# Mutating a nanobody against an Hpt domain-containing protein

The target is an Hpt domain-containing protein from Rhodocyclales: MPREPAPAPIESAVHFDPAALRHDLFDSTTALFNVLHTVHPWLADIRGQLRGAVDAGDTASIATICHKLRGGLAQLRASAAVDLVRQLEAACKADLNATLASDNSELLELEAELEALSAELAQFLALR

The starting nanobody, numbered sequentially rather than by an antibody scheme, is: EVQLVESGGGLVQAGGSLRLSCVASGITIDDSLLAWYRQPPGNERDWVATIYSDYIHYADSVKGRFTVSRDNAKNTLYLQMNSLEPEDTATYYCWDFFDGIWGQGTLVTVSS

In silico complex, binder last:
């Protein structure tokens, strides 16, 4: 069995579960960090896409973005963000022609949670 | 249904080249976070490369010899493997981060 470094910093994340993701990656810490180095810019990209679709009033795009977000967040076990994005996705799919307000409270709550997750990913990646 | 199917494996002599394909269905490959892994016989699955948008990372052991690319029209991820060594012998898998889906793998055997 491969040797693993001491796990304490990896197991202390609040907004996602790095230990669960490492397990999915056959307990490889190297694979975990390489995946998260790619996930961090992905999260930045999709956060910008979400805000852009909201500002454009493009509810169909918001629904599509939420669907992709939900998949990635589920893999991270970012449970708070998953719950928020699932609710927003469902609301958008219920009426694709309705305009989501740019200050909608569920949207702002999701964006705040994604910002906190992104900040925690940056801190986590700095440990290596 | 999301599926990933690898192909292009086979027997090749050291110093040779192979190109592996991973054909996706049920997802659009162009904005996916995808990876190649390999499992040498009797060993654990090791990371080879990851791709998302313009972000591409390689394991040190393959850097300069292996290249990842995509063909969005064919919904296919490629792994071009050059200067193959016996240590590259493994079953190669593609992986989709967003869905947590692995392909069934394709065997590469590099002989001396």
């Amino acid at each position: 069995m491969p040797r693993e470094p001491a796990p304490a910093p990896i197991e202390s994340a609040v907004h996602f579960d790095p230990a669960a993701l490492r397990h999915d990656l056959f307990d490889s810490t190297t694979a975990l960090f390489n995946v998260l180095h790619t996930v961090h810019p992905w999260l930045a990209d999709i956060r910008g896409q979400l805000r852009g679709a909201v500002d454009a009033g493009d509810t169909a795009s918001i629904a599509t973005i939420c669907h992709k977000l939900r998949g990635g967040l589920a893999q991270l076990r970012a449970s708070a963000a998953v719950d928020l994005v699932r609710q927003l996705e469902a609301a958008c799919k219920a009426d694709l022609n309705a305009t989501l307000a740019s200050d909608n409270s569920e949207l702002l709550e999701l964006e705040a949670e994604l910002e906190a997750l992104s900040a925690e990913l940056a801190q986590f990646l700095a440990l290596r | 249904e999301v599926q990933l199917v690898e192909s292009g494996g086979g027997l090749v002599q050291a110093g040779g080249s192979l190109r592996l394909s991973c054909v996706a269905s049920g997802i659009t490959i162009d904005d996916s976070l995808l990876a190649w892994y390999r499992q040498p016989p009797g060993n654990e699955r090791d990371w080879v490369a990851t791709i998302y948008s313009d972000y591409i990372h390689y394991a040190d052991s393959v850097k300069g010899r292996f290249t990842v690319s995509r063909d969005n029209a064919k919904n296919t991820l490629y792994l071009q493997m050059n200067s193959l060594e016996p240590e590259d012998t493994a079953t190669y898998y593609c992986w989709d981060f967003f869905d947590g889906i692995w392909g069934q793998g394709t065997l590469v055997t590099v002989s001396s």

All structures and effects on binding described here are computed predictions, not measurements.

1. D31N+F98L leaves predicted binding about the same, so the starting design remains the current lead. In the binder's CDR1, Asp31 forms a salt bridge and a backbone hydrogen bond with target Lys68, whereas the neutral Asn31 only grazes it. In CDR3, Phe98 lies against target Trp42, Lys68 and Gly72, and the smaller leucine keeps only Trp42. The lost contacts appear to matter little in this design.

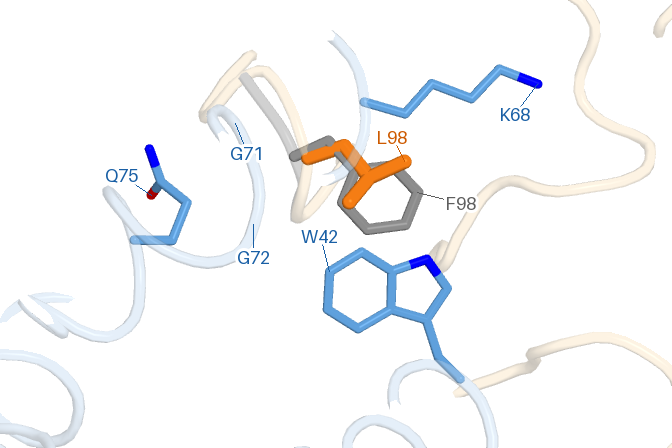
F98L near target Trp42, Lys68, Gly71, Gly72 and Gln75, with the old side chain gray, the new one orange and target residues blue. Here and below, any dashes link polar atoms that lie close in one sampled model; the discussion ignores those that don't recur across predictions.

2. Y52T+F97W is predicted to bind far more weakly and is discarded. Tyr52, in the binder's CDR2, rests against target Thr38 and Trp42 and hydrogen-bonds to Asp45, while the short threonine makes no lasting contact. In CDR3, Trp97 touches the same largely nonpolar target patch as Phe97: Leu21, Val35, Val39, Gly72, Gln75 and Leu76. The binder shifts, however, and its Asp31 loses the salt bridge. Either the missing tyrosine or the bulkier indole could be responsible.

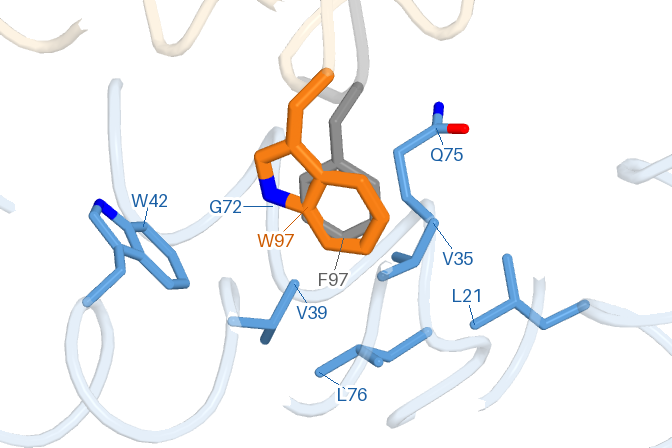
F97W among target Leu21, Val35, Val39, Trp42, Gly72, Gln75 and Leu76.

3. Y55N+F97L is predicted to weaken binding, and the current lead stands. Asn55, in the binder's CDR2, still touches target Pro41 as the tyrosine does. Leu97 retains only target Gln75, giving up the hydrophobic Leu21, Val35, Val39 and Leu76. The likelier cause is that leucine, although nonpolar, cannot fill the space that the phenyl ring occupies.

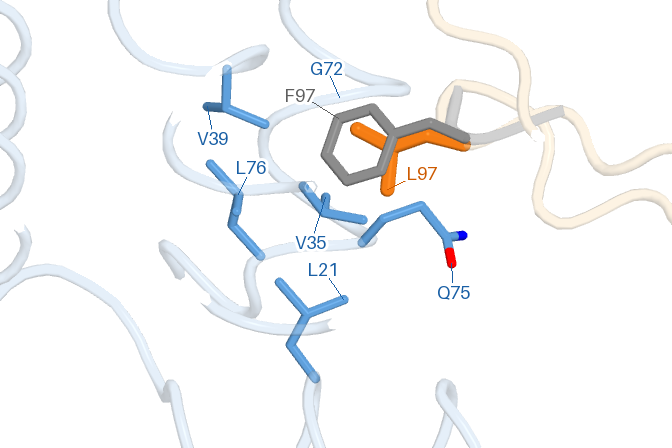
F97L among target Leu21, Val35, Val39, Gly72, Gln75 and Leu76.

4. With Y52F+F98L, the modelled interface deteriorates sharply, and the mutant is dropped. It cannot be placed reliably on the target, so its contacts are unknown. Because F98L is tolerated in mutant 1, suspicion falls on binder position 52, where phenylalanine keeps the ring but lacks the hydroxyl that can hydrogen-bond to target Asp45.

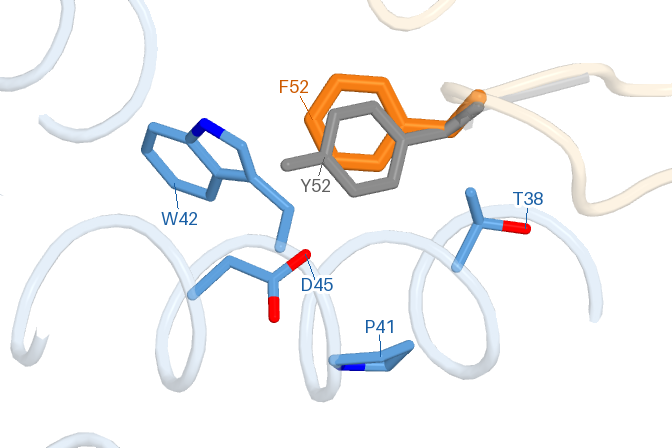
Y52F overlaid on the current lead's pose, with target Thr38, Pro41, Trp42 and Asp45.

5. D31G+S32H has little effect on predicted binding and is not adopted. Glycine gives up the interactions of binder Asp31 with target Lys68, and His32 loses the serine's glancing contact with that lysine. Elsewhere, binder His57 comes to touch target His37. As in mutant 1, the salt bridge seems dispensable, perhaps because water competes well for charges at the edge of an interface.

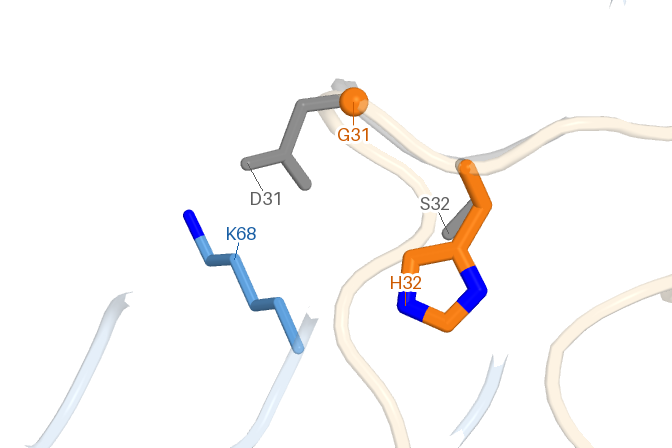
D31G and S32H beside target Lys68.

6. F98I+G100N is predicted to bind far more tightly and becomes the current lead. The branched Ile98 keeps target Trp42 and Lys68 and meets Gly71 in place of Gly72. Also in CDR3, Asn100 sets a polar side chain against target Gln75, which the glycine only brushes. Further away, binder Tyr37, Trp47 and Tyr52 gain target Phe26, Thr30 and Pro41, respectively, although binder Phe97 leaves Gly72. The loop may let the whole binder sit more snugly, but neither mutation can be credited alone.

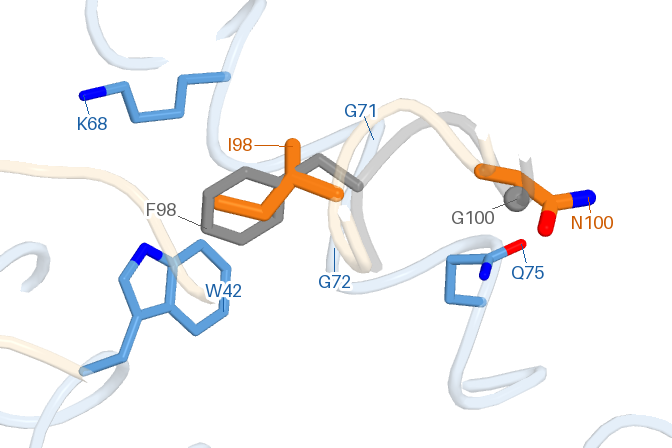
F98I and G100N with target Trp42, Lys68, Gly71, Gly72 and Gln75.

7. Y52F+F97P is expected to hurt severely and is rejected. No dependable binding arrangement emerges. Binder position 52 again loses the hydroxyl that suits target Asp45. Proline at binder position 97 removes the ring lying against target Val35, Val39 and Leu76, and it constrains a backbone that hydrogen-bonds to target Gln75 in the current lead. Either change could be enough.

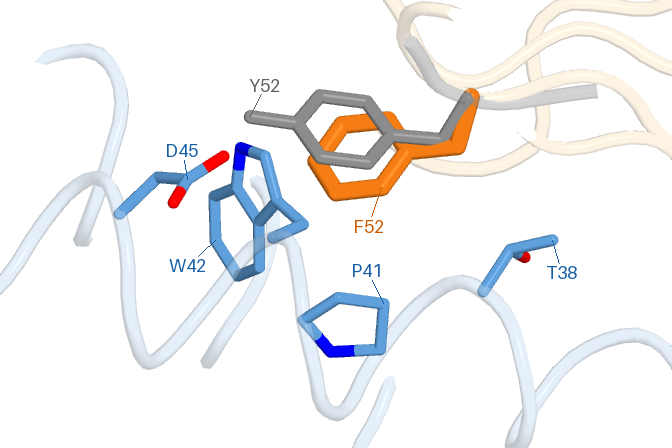
Y52F superimposed on the current lead's pose, with target Thr38, Pro41, Trp42 and Asp45.

8. The modelled interaction gets much weaker with F97L+N100H, which is set aside. Leu97 abandons the phenylalanine's patch and backbone hydrogen bond, touching target Leu25 instead. His100 leaves target Gln75 for Asp24 and Phe26, hydrogen-bonding to the Asp24 backbone. The binder slides, and its Leu33 loses target Thr38 and Val39. The new contacts apparently cannot make up for the old seating.

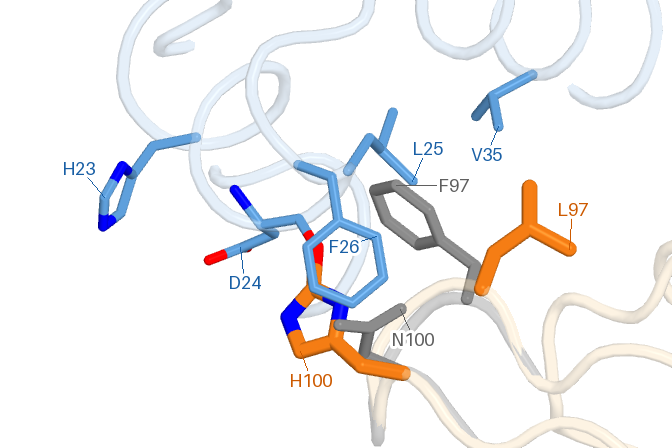
F97L and N100H, with the old binder laid onto the new pose, near target His23, Asp24, Leu25, Phe26 and Val35.

9. Y52N+I98E is predicted to weaken binding greatly, so the current lead is kept. The mutant's position on the target is uncertain. Asn52 can form hydrogen bonds but lacks the tyrosine's reach and its broad face for target Thr38, Pro41 and Trp42. Glu98 might in principle pair with target Lys68, but it also brings a charge to a site beside Trp42 that probably prefers hydrocarbon.

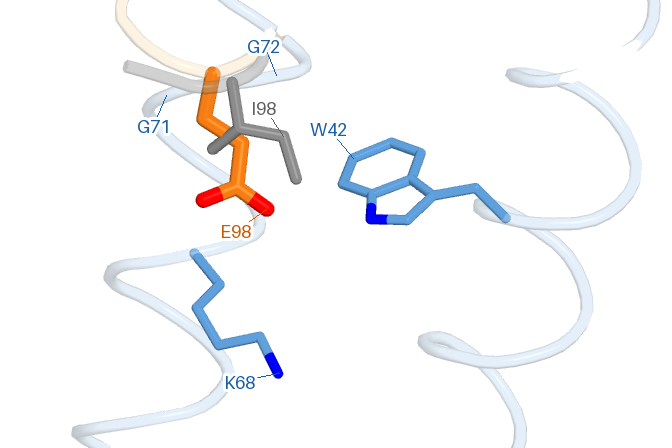
I98E with target Trp42, Lys68, Gly71 and Gly72.

10. I98F+N100F is predicted to bind much more weakly and is not carried forward. Phe98 keeps target Trp42 and gains Gly72 and a backbone hydrogen bond to Gln75, but it loses Lys68 and Gly71. Phe100 spreads from target Gln75 to Asp24 and Leu25. Meanwhile, binder Tyr37, Trp47 and Tyr52 lose target Phe26, Thr30 and Thr38, respectively. Extra aromatic bulk in this loop seems to disturb the fit elsewhere.

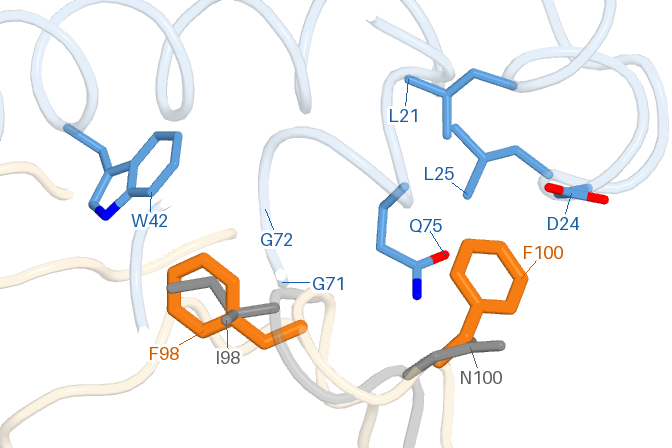
I98F and N100F with target Leu21, Asp24, Leu25, Trp42, Gly71, Gly72 and Gln75.

11. With L33I+H57Y, the modelled interface improves, and this mutant becomes the current lead. In CDR1, Ile33 keeps the leucine's contacts with target Thr38 and Val39 and also reaches Trp42. In CDR2, Tyr57 keeps target Asn34 and His37, and its longer side chain adds Thr38. Binder Ile98 picks up target Gly72, while binder Tyr52 lies less closely against Asp45 but retains the hydrogen bond. Both mutations extend existing contacts along a target helix, so either or both may contribute.

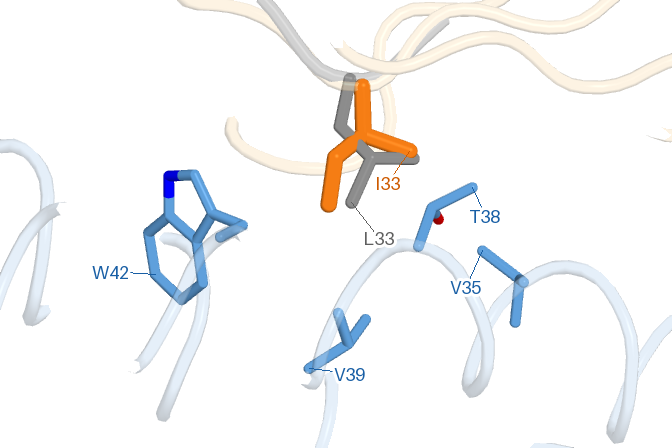
L33I with target Val35, Thr38, Val39 and Trp42.

12. F97T+I98T is expected to hurt badly and is discarded. The prediction settles on no trustworthy complex. Threonine is branched like isoleucine, but it is smaller and carries a hydroxyl. Placing it at both CDR3 positions plausibly strips away the nonpolar surface that covers target Leu21, Val35, Val39, Trp42 and Leu76.

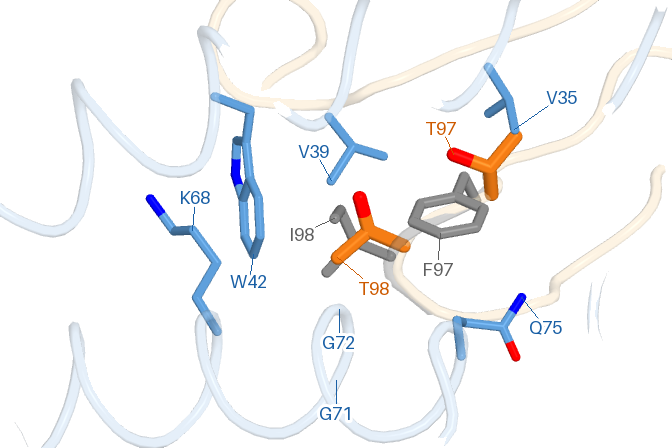
F97T and I98T overlaid on the current lead's pose, with target Val35, Val39, Trp42, Lys68, Gly71, Gly72 and Gln75.

13. I33L+Y52W makes the modelled interaction far weaker and is rejected. Leu33 loses target Trp42. Trp52 covers target Thr38, Pro41 and Trp42 and touches Asp45, but it does not form the tyrosine's hydrogen bond. Binder Trp47 and Ile98 also lose target Thr30 and Gly72, respectively. Together with the Y52F mutants, this suggests that an aromatic ring alone is insufficient at position 52, although the change at 33 may share the cost.

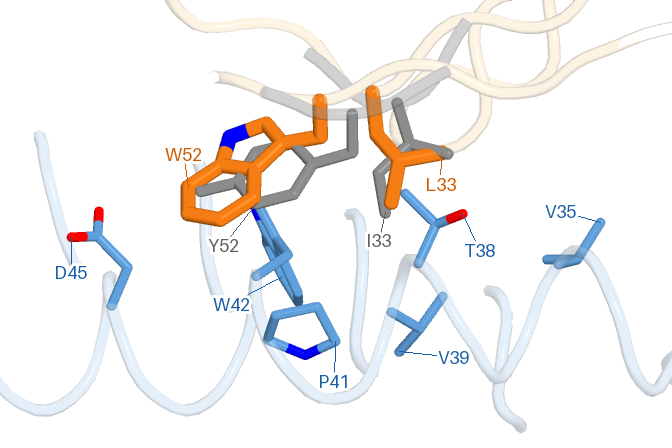
I33L and Y52W with target Val35, Thr38, Val39, Pro41, Trp42 and Asp45.

14. I33W+F97L is predicted to bind far more weakly, leaving the current lead in place. Trp33 keeps the isoleucine's target partners and extends to Gln75. Leu97 touches only target Val35 and Thr38, without the backbone hydrogen bond to Gln75. The binder docks differently, so a large ring at position 33 does not appear to replace the one removed from 97.

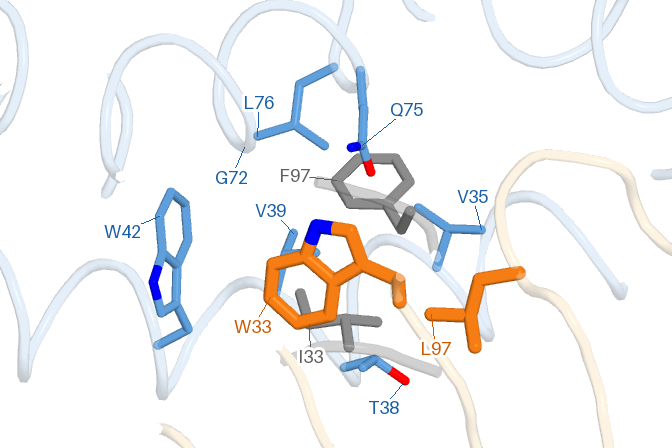
I33W and F97L with target Val35, Thr38, Val39, Trp42, Gly72, Gln75 and Leu76.

15. Y55R+F97Y leaves the modelled interaction roughly unchanged and is not adopted. Arg55 still touches target Pro41, suggesting that this contact does not need a ring. Tyr97 keeps target Val35, Val39 and the backbone hydrogen bond to Gln75. It loses Leu21 and Leu76 but hydrogen-bonds to the backbone of Gly72, which binder Ile98 no longer touches. The polar gain may offset the nonpolar loss, with the six-membered ring preserving the fit.

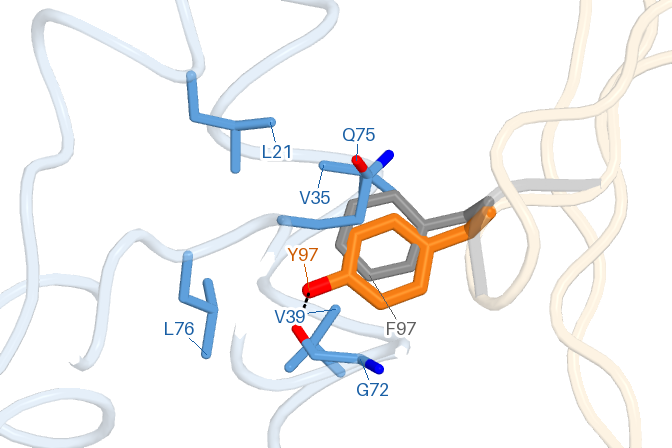
F97Y among target Leu21, Val35, Val39, Gly72, Gln75 and Leu76.

16. The modelled interface deteriorates greatly with Y52V+I98V, and the mutant is dropped. Its binding mode is unresolved. Val52 has neither a ring for target Pro41 and Trp42 nor a hydrogen-bonding group for Asp45. Val98 is only one carbon smaller than isoleucine, so the loss of the tyrosine is the more probable cause, though the pair cannot be separated.

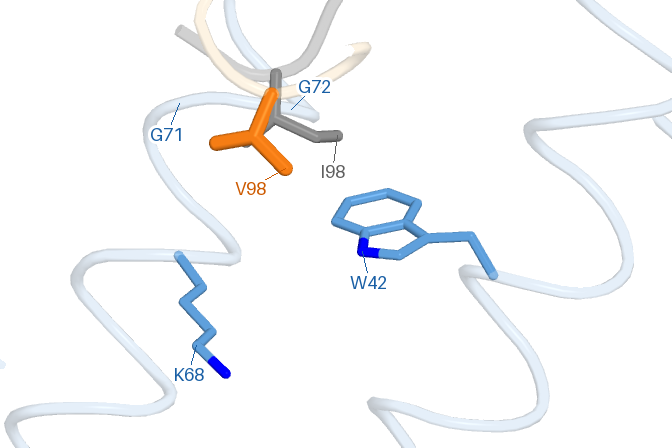
I98V with target Trp42, Lys68, Gly71 and Gly72.

17. I33L+I98F is predicted to weaken binding sharply and is set aside. Both mutations restore starting residues. Leu33 loses target Trp42, while Phe98 keeps Trp42 and Gly72 but loses Lys68 and Gly71. Since leucine and isoleucine are the same size and all these side chains are hydrophobic, shape seems to matter around target Trp42.

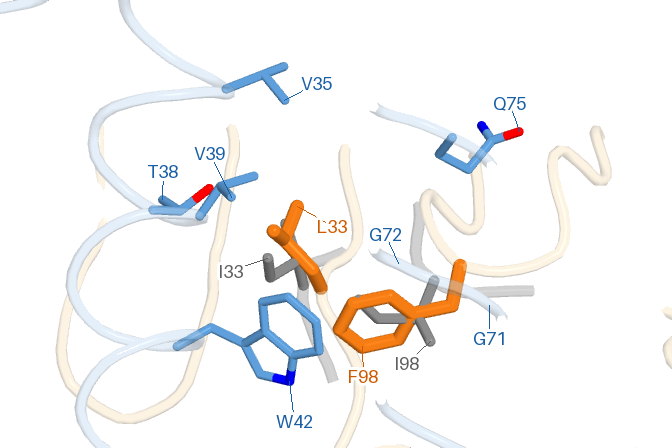
I33L and I98F with target Val35, Thr38, Val39, Trp42, Gly71, Gly72 and Gln75.

18. I33Y+F97N is expected to hurt considerably more than a mild mutation would, with predicted binding far below that of the current lead, which is retained. No credible placement is found. Tyr33 may crowd the site where isoleucine meets target Thr38, Val39 and Trp42. Asn97 offers a small polar amide to target Leu21, Val35 and Leu76, which cannot satisfy it with their side chains.

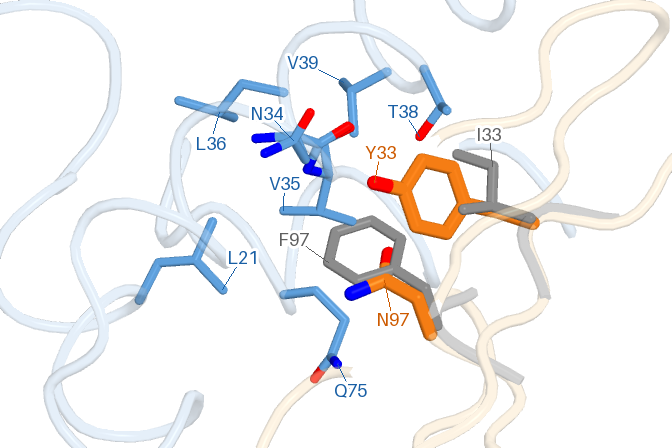
I33Y and F97N superimposed on the current lead's pose, with target Leu21, Asn34, Val35, Leu36, Thr38, Val39 and Gln75.

19. Y57H+I98F is predicted to bind more weakly and is not kept. His57 retains target Asn34 and His37 but no longer reaches Thr38, and Phe98 again loses target Lys68 and Gly71. Binder Asp31 gains a backbone hydrogen bond to Lys68 and binder Trp95 gains target Val35, apparently without compensating. The decline is milder than in mutant 17, which also carries I98F, hinting that Ile33 matters more than Tyr57.

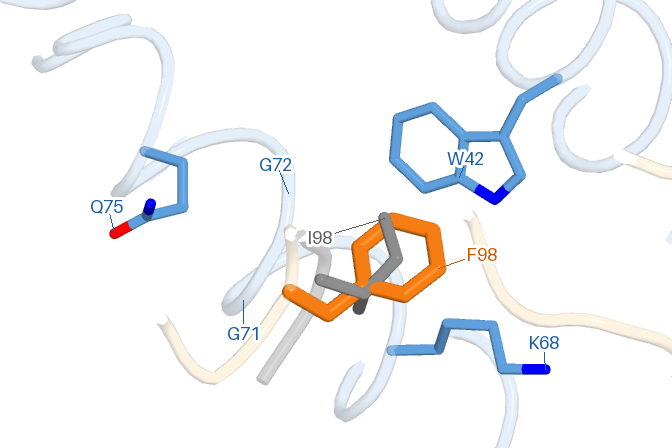
I98F with target Trp42, Lys68, Gly71, Gly72 and Gln75.

The best design overall is mutant 11, which carries L33I+H57Y+F98I+G100N. Its interface is modelled with confidence, and it is predicted to bind far more tightly than the starting nanobody.

Its sequence is: EVQLVESGGGLVQAGGSLRLSCVASGITIDDSILAWYRQPPGNERDWVATIYSDYIYYADSVKGRFTVSRDNAKNTLYLQMNSLEPEDTATYYCWDFIDNIWGQGTLVTVSS

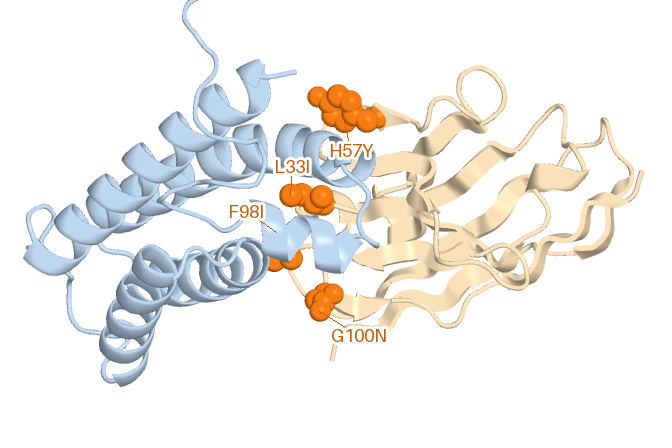
The final complex, with the target pale blue, the binder pale orange and the side chains that differ from the start as orange spheres.

The predictions favor a binder that covers this target's largely nonpolar helical surface with closely fitting side chains, led by positions 52 and 97. Binder position 52 favors tyrosine, which lies against target Thr38, Pro41 and Trp42 while hydrogen-bonding to Asp45. Every mutant that replaces it is predicted to bind far more weakly, though each also carries a second mutation. Binder position 97 favors phenylalanine, with tyrosine tolerated, against the patch around target Val35, Val39 and Gln75.

Around these rings, the predictions favor isoleucine at binder positions 33 and 98 beside target Trp42, tyrosine at 57 along target Asn34, His37 and Thr38, and asparagine at 100 against target Gln75. The binder's Tyr37, Arg45, Trp47, Thr50, Trp95 and Trp102 cover the target from Leu25 to Thr38, but their preferences are untested. Binder positions 31, 32 and 55 appear more permissive, and the salt bridge to target Lys68 seems optional.

The predictions argue against small or oversized residues at binder position 97, phenylalanine or strongly polar residues at 98, and rings at 33 or 100. Above all, they disfavor changes that give up the hydrogen bond to target Asp45 or move the binder from its pose, even when new contacts form elsewhere.